# Fitting a minibinder to a histidine kinase-like ATPase domain

The surface this binder covers is mostly helical, with hydrophobic side chains set among charged and polar ones. It belongs to a histidine kinase/HSP90-like ATPase domain-containing protein from Bacteroidota.

Target sequence: MNYIYNIHKTMVEENIILVYEGEFTQEITKAVLSMAEKKLDSKGEESNIKRKVFNVMVECLQNICKHSEALSVPNERKAIFMIGSEEDCYIITSGNMIANKDIQGLSEKLEKINSLDKDGLKNFYKELIQNNEMSDKGGAGLGFVDIARKSGQKLEYNFEKVDSEYSFFSFKSKIARISE

Starting 69-residue minibinder: GFELKAFRKDGELKVKVKDAKGNVFTFTEDPDDGTLDDEPFDNFDFLDSFSDELKRQVRYAASDYKENE

Predicted structure:
């Protein structure tokens, strides 16, 4: 019975604005975005910052949906999405199952993005819009480049092995609350 | 197919997309980082209608517009 108190306390201490864990449908995705919008509105956030946050959330949620559709076992379709805050930024995190065979391809794409500076990201973005080979499966296409460009920071990610076929992919990005 | 039109409004670069069903979607370029933001968020039924290829075409239209501006 004390689980709910511990969850509440964790959300307060870690400044967690919203978390959803479960299967992600289009209706659930819309509900999550709508709730996040209301919470950002209550903070009086500037429209440019809200727009950045919402588009990062959309990219994360679309990646969850793509990976969940690729999995045939319902229990592996469960994912988590979370938005929280720190003093100067919003923290958007997600977690979903991924097939072990897809880890290296996704990791290489993310490391490629993290190896680039601002000009490199702009050039890579242009390459991707002319040739969309990198976006189809495993999800490292234009979405992650857009997130990296909006964040201005390296993308944080992790793979935690679950069994011989699947791992849990965790992704974290930060969006500054004050545009400079 | 889709009809795409890039234009500027109030200094912001936008790409308007009209599908065969008459649904209209508008993307706005973020002036600070050059990424395109989807507008509006209120009708997420279109999220399943957006392929990665359509998103790429939208971004290409914006890039092409800027080069010929």
């Amino acid at each position: 019975m004390n689980y709910i108190y511990n969850i509440h306390k964790t959300m307060v201490e870690e400044n967690i604005i919203l978390v959803y864990e479960g299967e992600f449908t289009q209706e659930i995705t819309k509900a999550v975005l709508s709730m996040a919008e209301k919470k950002l509105d209550s903070k009086g956030e500037e429209s440019n910052i809200k727009r950045k946050v919402f588009n990062v959330m959309v990219e994360c949620l679309q990646n969850i949906c793509k990976h969940s559709e690729a999995l045939s076992v319902p229990n592996e379709r469960k994912a988590i999405f979370m938005i929280g805050s720190e003093e100067d930024c919003y923290i958007i995190t997600s977690g979903n199952m991924i097939a072990n065979k897809d880890i290296q391809g996704l990791s290489e794409k993310l490391e490629k993005i993290n190896s680039l500076d601002k000009d490199g990201l702009k050039n890579f973005y242009k390459e991707l819009i002319q040739n969309n080979e990198m976006s189809d499966k495993g999800g490292a296409g234009l979405g992650f480049v857009d997130i990296a460009r909006k964040s201005g920071q390296k993308l944080e990610y992790n793979f935690e092995k679950v069994d011989s076929e699947y791992s849990f992919f965790s992704f974290k990005s930060k969006i500054a609350r004050i545009s400079e | 197919g889709f009809e795409l039109k890039a234009f500027r409004k109030d200094g912001e670069l936008k790409v308007k997309v009209k599908d065969a069903k008459g649904n209209v979607f508008t993307f706005t370029e973020d002036p600070d980082d050059g990424t395109l933001d989807d507008e509006p968020f209120d009708n997420f039924d279109f999220l399943d209608s957006f392929s990665d290829e359509l998103k790429r075409q939208v971004r290409y239209a914006a890039s092409d517009y800027k080069e010929n501006e």

All structures and binding outcomes here are computed, and none has been tested experimentally. Each variant is built on and compared with the baseline, the best design so far, which changes only where stated. Residues are the binder's unless marked as the target's.

## Around target F54

Loop residue F41 rests against target F54. How does F41R alter the interaction?

It leaves the predicted interaction about the same. Arginine only grazes target E37 and F54, while P40 settles against them, perhaps compensating for the lost ring.

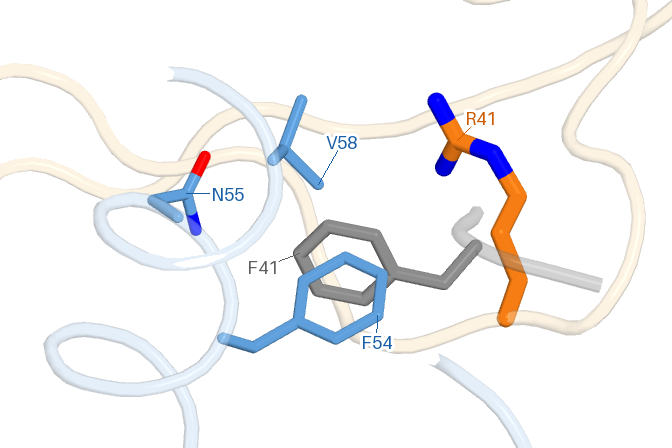
F41R is shown near target F54, N55 and V58, with the old side chain gray, the new one orange and target residues blue. Dashes in these pictures mark polar contacts in a single prediction; the text goes by what most predictions agree on, which may be fewer bonds.

D38, on strand 4, makes a backbone hydrogen bond to target N55. Would D38I be preferred over the baseline?

Yes, it is predicted to bind far better and becomes the baseline. Isoleucine keeps the bond and adds contact with target F54, as do P40 and F44. A hydrocarbon probably suits this aromatic neighbor better than a charge that is costly to shield from water.

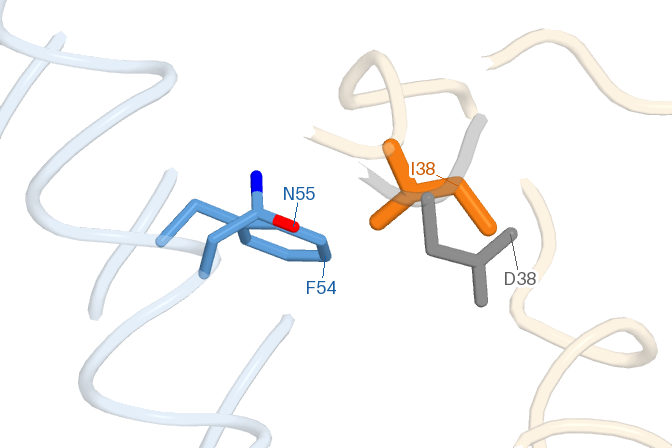
D38I is shown beside target F54 and N55.

In the loops, P40 touches target F54, and F50 lies against target V58 and E59. Does P40F+F50K make the binder stickier?

No, it is predicted to be far less sticky. Neither new residue holds a contact, and the binder shifts position. Losing either the aromatic packing or proline's rigidity could be responsible.

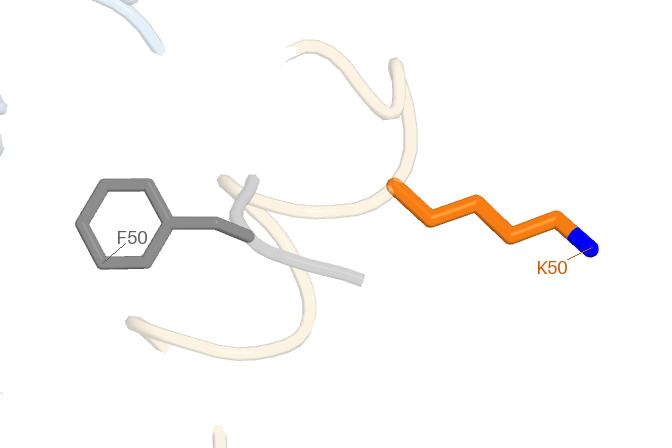
F50K is shown with the old binder superimposed on the new pose.

## The binder's helices and strand 4

G34, on strand 4, brushes target R149. K55, on helix 2, forms salt bridges with target E59 and D146 and touches target L142. How would affinity compare with G34L+K55S?

Predicted affinity is far lower. Serine makes no lasting contact, and leucine only skims target K122, Y125 and R149. The lost salt bridges are a likely cause, though replacing glycine may also strain the backbone.

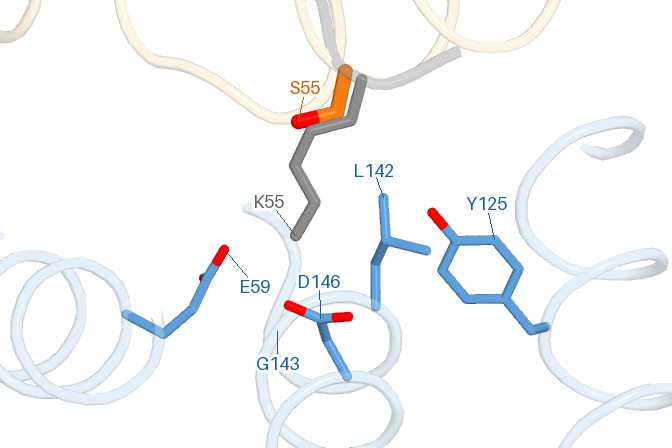
K55S is shown with target E59, L142 and D146.

F41 now grazes target E37, while L47, on helix 1, sits against target K30 and L33. What does F41I+L47F do to the interaction?

The modeled interaction is about as strong. Isoleucine has no stable partner, while phenylalanine spreads across a patch including target Q26, K30, V58 and L61. A wider footprint is no guarantee of a gain.

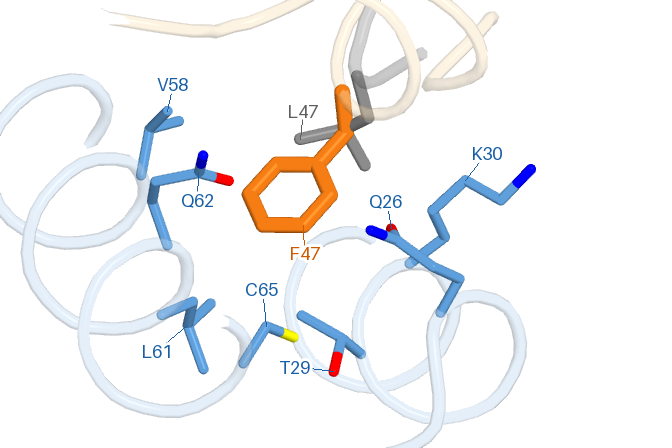
L47F is shown among target Q26, K30, V58, L61 and Q62.

R56, on helix 2, lies against target I129 and hydrogen-bonds to the nearby backbone and to target N132 and S135. L47 still meets target K30 and L33. Would L47S+R56L be preferred?

No, the baseline is predicted to bind better. Serine scarcely reaches target Q26, and L56 touches target I129 without the hydrogen bonds. Either loss could matter.

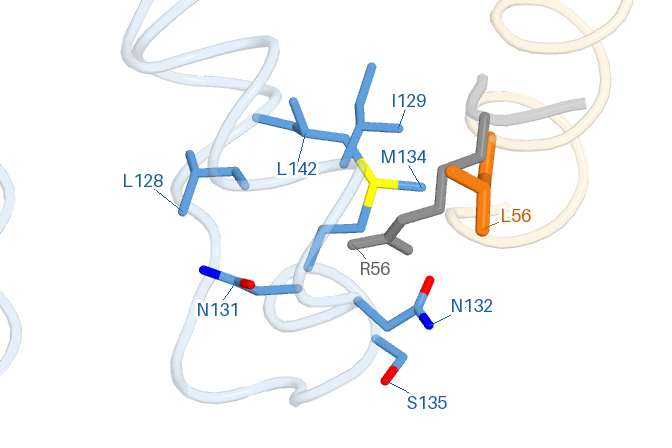
R56L is shown with target L128, I129, N132 and S135.

D37, on strand 4, forms salt bridges with target R51 and K150, whereas E53, on helix 2, has no regular partner. Does D37Y+E53D make the binder stickier?

No, it is about equally sticky in the model. Tyrosine lies along target R51, K52, N55 and K150, and D53 stays unengaged. Packing may make up for the lost charge pairing.

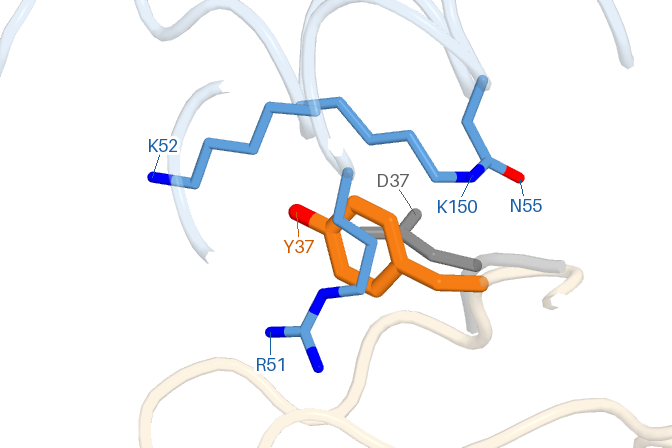
D37Y is shown with target R51, K52, N55 and K150.

Y60, on helix 2, touches target I129 and hydrogen-bonds to its backbone, while F41 brushes target E37. How would affinity compare with F41N+Y60W?

Predicted affinity is roughly unchanged. Each new side chain only grazes the same partner, suggesting that the tyrosine's hydrogen bond is dispensable.

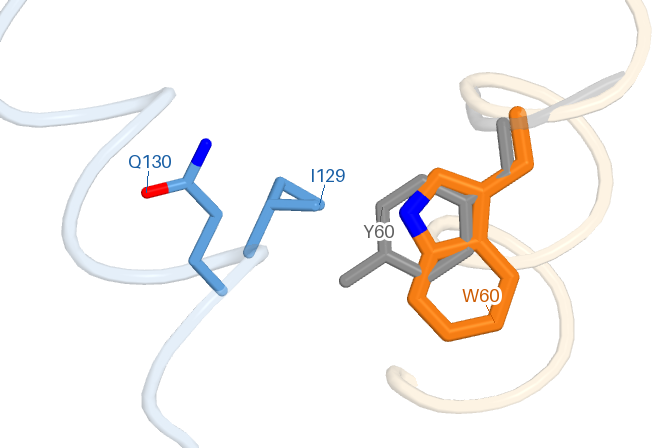
Y60W is shown beside target I129 and Q130.

## The basic patch and the helix bearing target I129

T28, on strand 3, contacts target R51, and L36, on strand 4, lightly touches target N55 and K150. How does T28D+L36H alter the interaction?

The predicted interaction is diminished. Aspartate gains a salt bridge to target R51, while histidine makes no sustained contact. These contacts do not readily explain the decline.

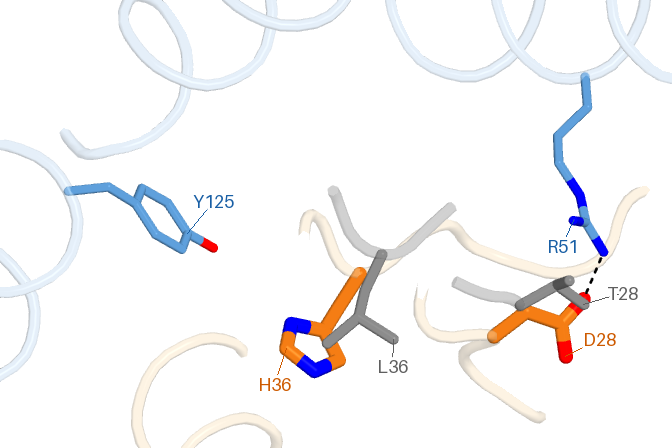
T28D+L36H is shown with target R51 and Y125.

Loop residue D33 forms a salt bridge with target K52 and a backbone hydrogen bond to target R149. I38 meets target F54 and N55. Would D33Q+I38L be preferred?

No, the baseline is expected to bind better. Leucine keeps isoleucine's contacts, and glutamine bonds to target R149 but loses the salt bridge. The missing charge is a plausible cause, although leucine's different branching may contribute.

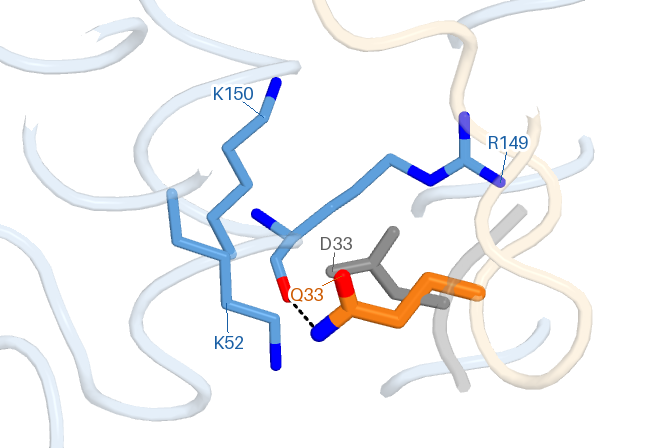
D33Q is shown with target K52, R149 and K150.

T35, on strand 4, touches target R149 and hydrogen-bonds to target K150, while R56 bonds around target I129 and N132. Does T35Y+R56Y make the binder stickier?

No, it is modeled as less sticky. Y35 reaches target K122 and Y125 but leaves target K150, and Y56 retains only packing against target I129. The new contacts apparently fail to repay the original hydrogen bonds.

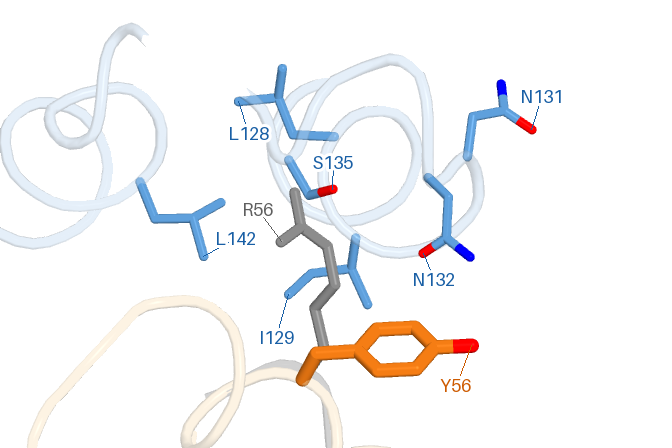
R56Y is shown with target L128, I129, N132 and S135.

Loop residue F44 covers target K30, L33, S34 and F54. R59, on helix 2, touches target I129 and lies near the similarly charged target R149. How would affinity compare with F44L+R59Y?

Predicted affinity is higher, and this variant becomes the baseline. Leucine keeps target K30 and F54, while tyrosine lies against target Y125, K126 and I129. Less repulsion and added aromatic packing could explain the gain, but neither substitution is tested alone.

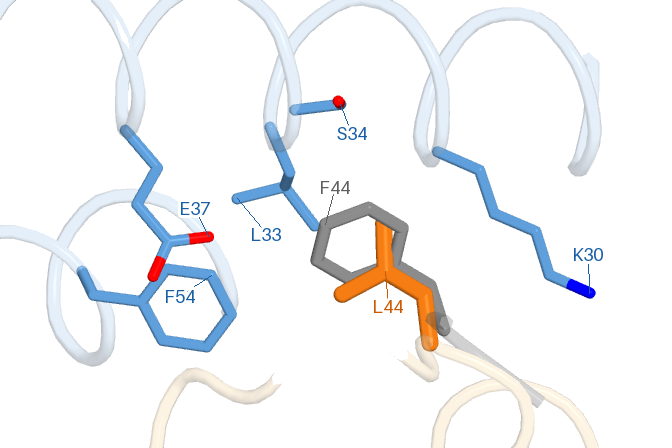
F44L is shown with target K30, L33, S34 and F54.

## Helix 1 and the surrounding contacts

On helix 1, F46 contacts target F54 and V58, and L47 contacts target K30 and L33. What does F46Y+L47R do to the interaction?

It weakens the predicted interaction. Arginine turns to target Q26 and forms a salt bridge with target E69. Tyrosine extends to target K30 and L33, while L44 loses its contacts. The more polar pair may disturb the hydrophobic packing here.

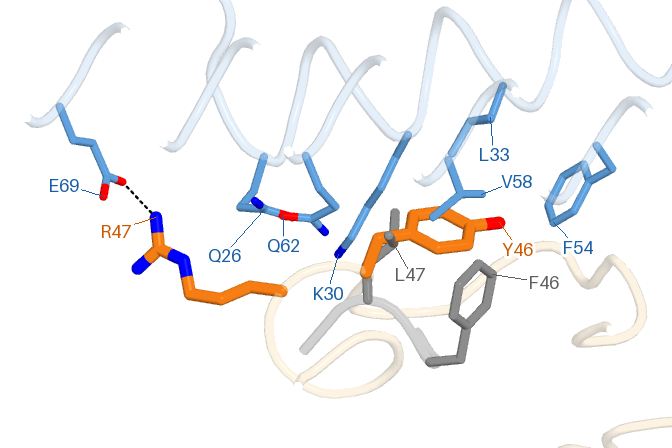
F46Y+L47R is shown near target Q26, K30, F54 and E69, with the old binder superimposed on the new pose.

T28 touches target R51, and L44 touches target K30 and F54. Would T28M+L44S be preferred?

No, neither design is predicted to bind better. Methionine stays against target R51, and serine keeps only target K30. Position 44 seems tolerant, though a new salt bridge from D30 to target R51 may mask a cost.

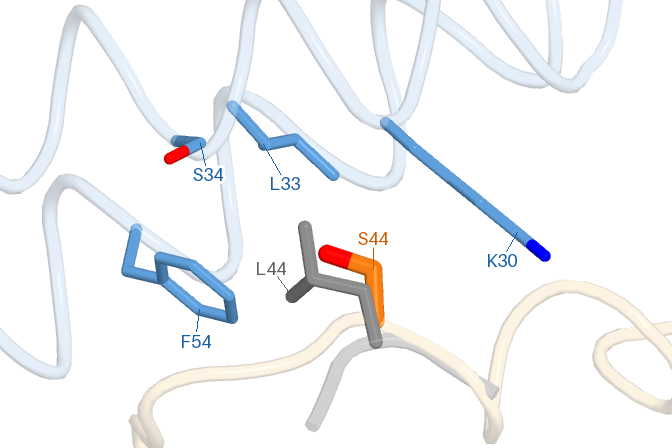
L44S is shown with target K30, L33, S34 and F54.

In this baseline, I38 makes its backbone hydrogen bond to target N55, and L47 rests on target K30 and L33. Does I38N+L47I make the binder stickier?

No, the prediction is less sticky. Asparagine keeps the bond, and I47 keeps leucine's partners while adding others, so the local contacts offer little explanation. A polar residue at 38 may undo the benefit of D38I.

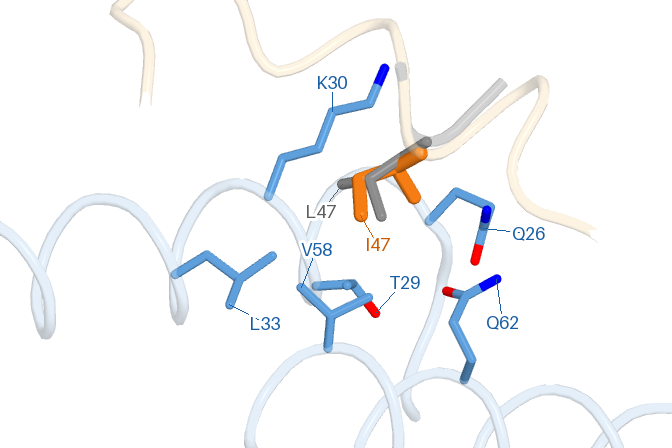
L47I is shown with target Q26, T29, K30, L33 and V58.

R56 lies against target I129, hydrogen-bonding to its backbone and to target N132. How would affinity compare with R56K alone?

Computed affinity is comparable. Lysine loses the backbone bond but keeps the other contacts, so a long, positively charged hydrogen-bond donor appears sufficient.

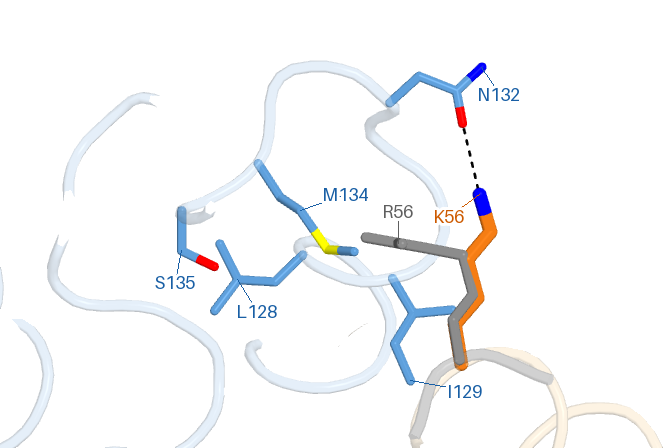
R56K is shown with target I129 and N132.

P40 currently has no consistent partner, while L47 meets target K30 and L33. How does P40I+L47S alter the interaction?

The modeled interaction is diminished. Isoleucine gains target E37 and F54, but serine merely brushes target Q26, and L44 and D48 let go of target K30. Both variants containing L47S fall behind, which implicates the lost leucine without isolating it.

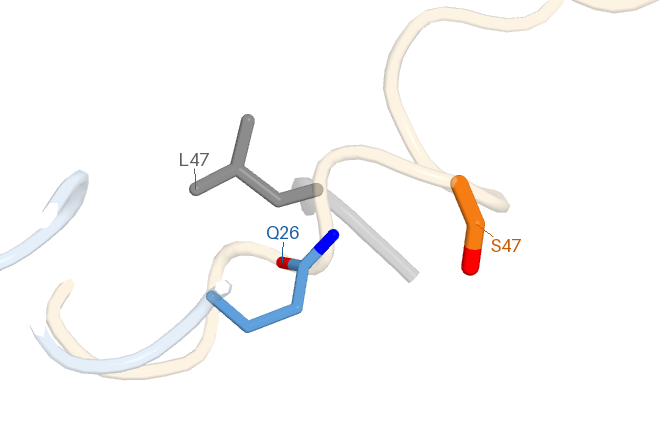
L47S is shown near target Q26, with the old binder superimposed on the new pose.

T28 rests against target R51, and F41 skims target E37. Would T28Y+F41P be preferred?

Yes, it is predicted to bind better and is carried forward. Tyrosine lies against target R51, proline meets target F54, and nearby D30 and D32 gain contacts. A ring against arginine and a stiffer loop could each help, but their shares cannot be separated.

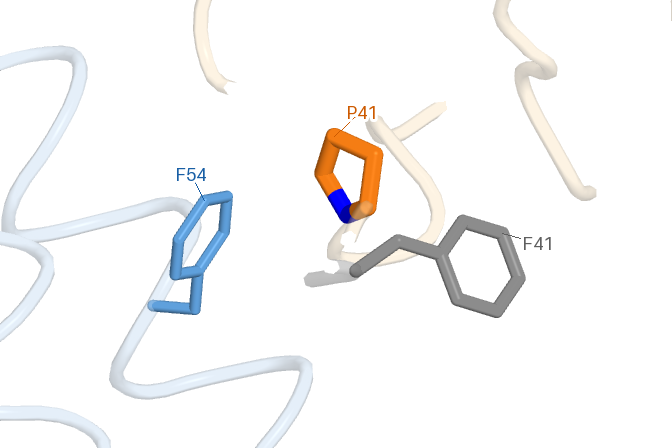
F41P is shown beside target F54.

## The whole interface

The best design carries T28Y+D38I+F41P+F44L+R59Y and is predicted, with a confidently modeled interface, to bind far better than the start.

Final sequence: GFELKAFRKDGELKVKVKDAKGNVFTFYEDPDDGTLDIEPPDNLDFLDSFSDELKRQVYYAASDYKENE

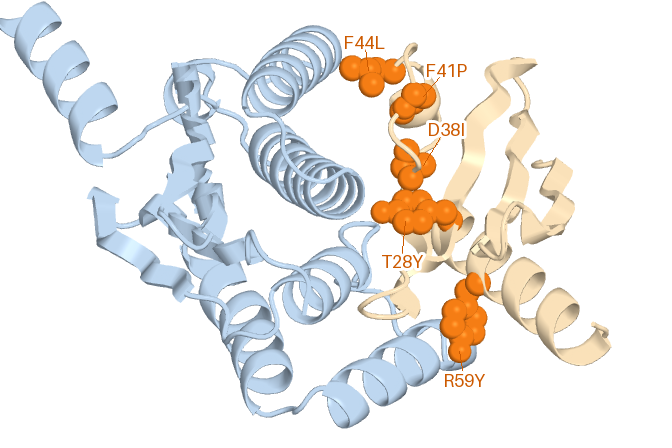
The final complex is shown with the target pale blue, the binder pale orange and side chains that differ from the start as orange spheres.

The predictions favor hydrophobic cover for the patch around target L33, F54 and V58. Isoleucine at 38 has the clearest support, from a single substitution. Paired substitutions also argue for keeping F46, F50 and a large nonpolar residue at 47.

Around that patch, they favor complementary charges and hydrogen bonds: K55 against target E59 and D146, D33 and T35 by target K52 and K150, and arginine or lysine at 56 near target I129 and N132. Tyrosines at 28 and 59 each belong to a favorable pair, while positions 37, 41, 44 and 60 appear more forgiving.

The predictions discourage polar replacements at 38, 47 and 50, shortening K55, and giving up the hydrogen bonding at 56, even when a variant gains contacts elsewhere.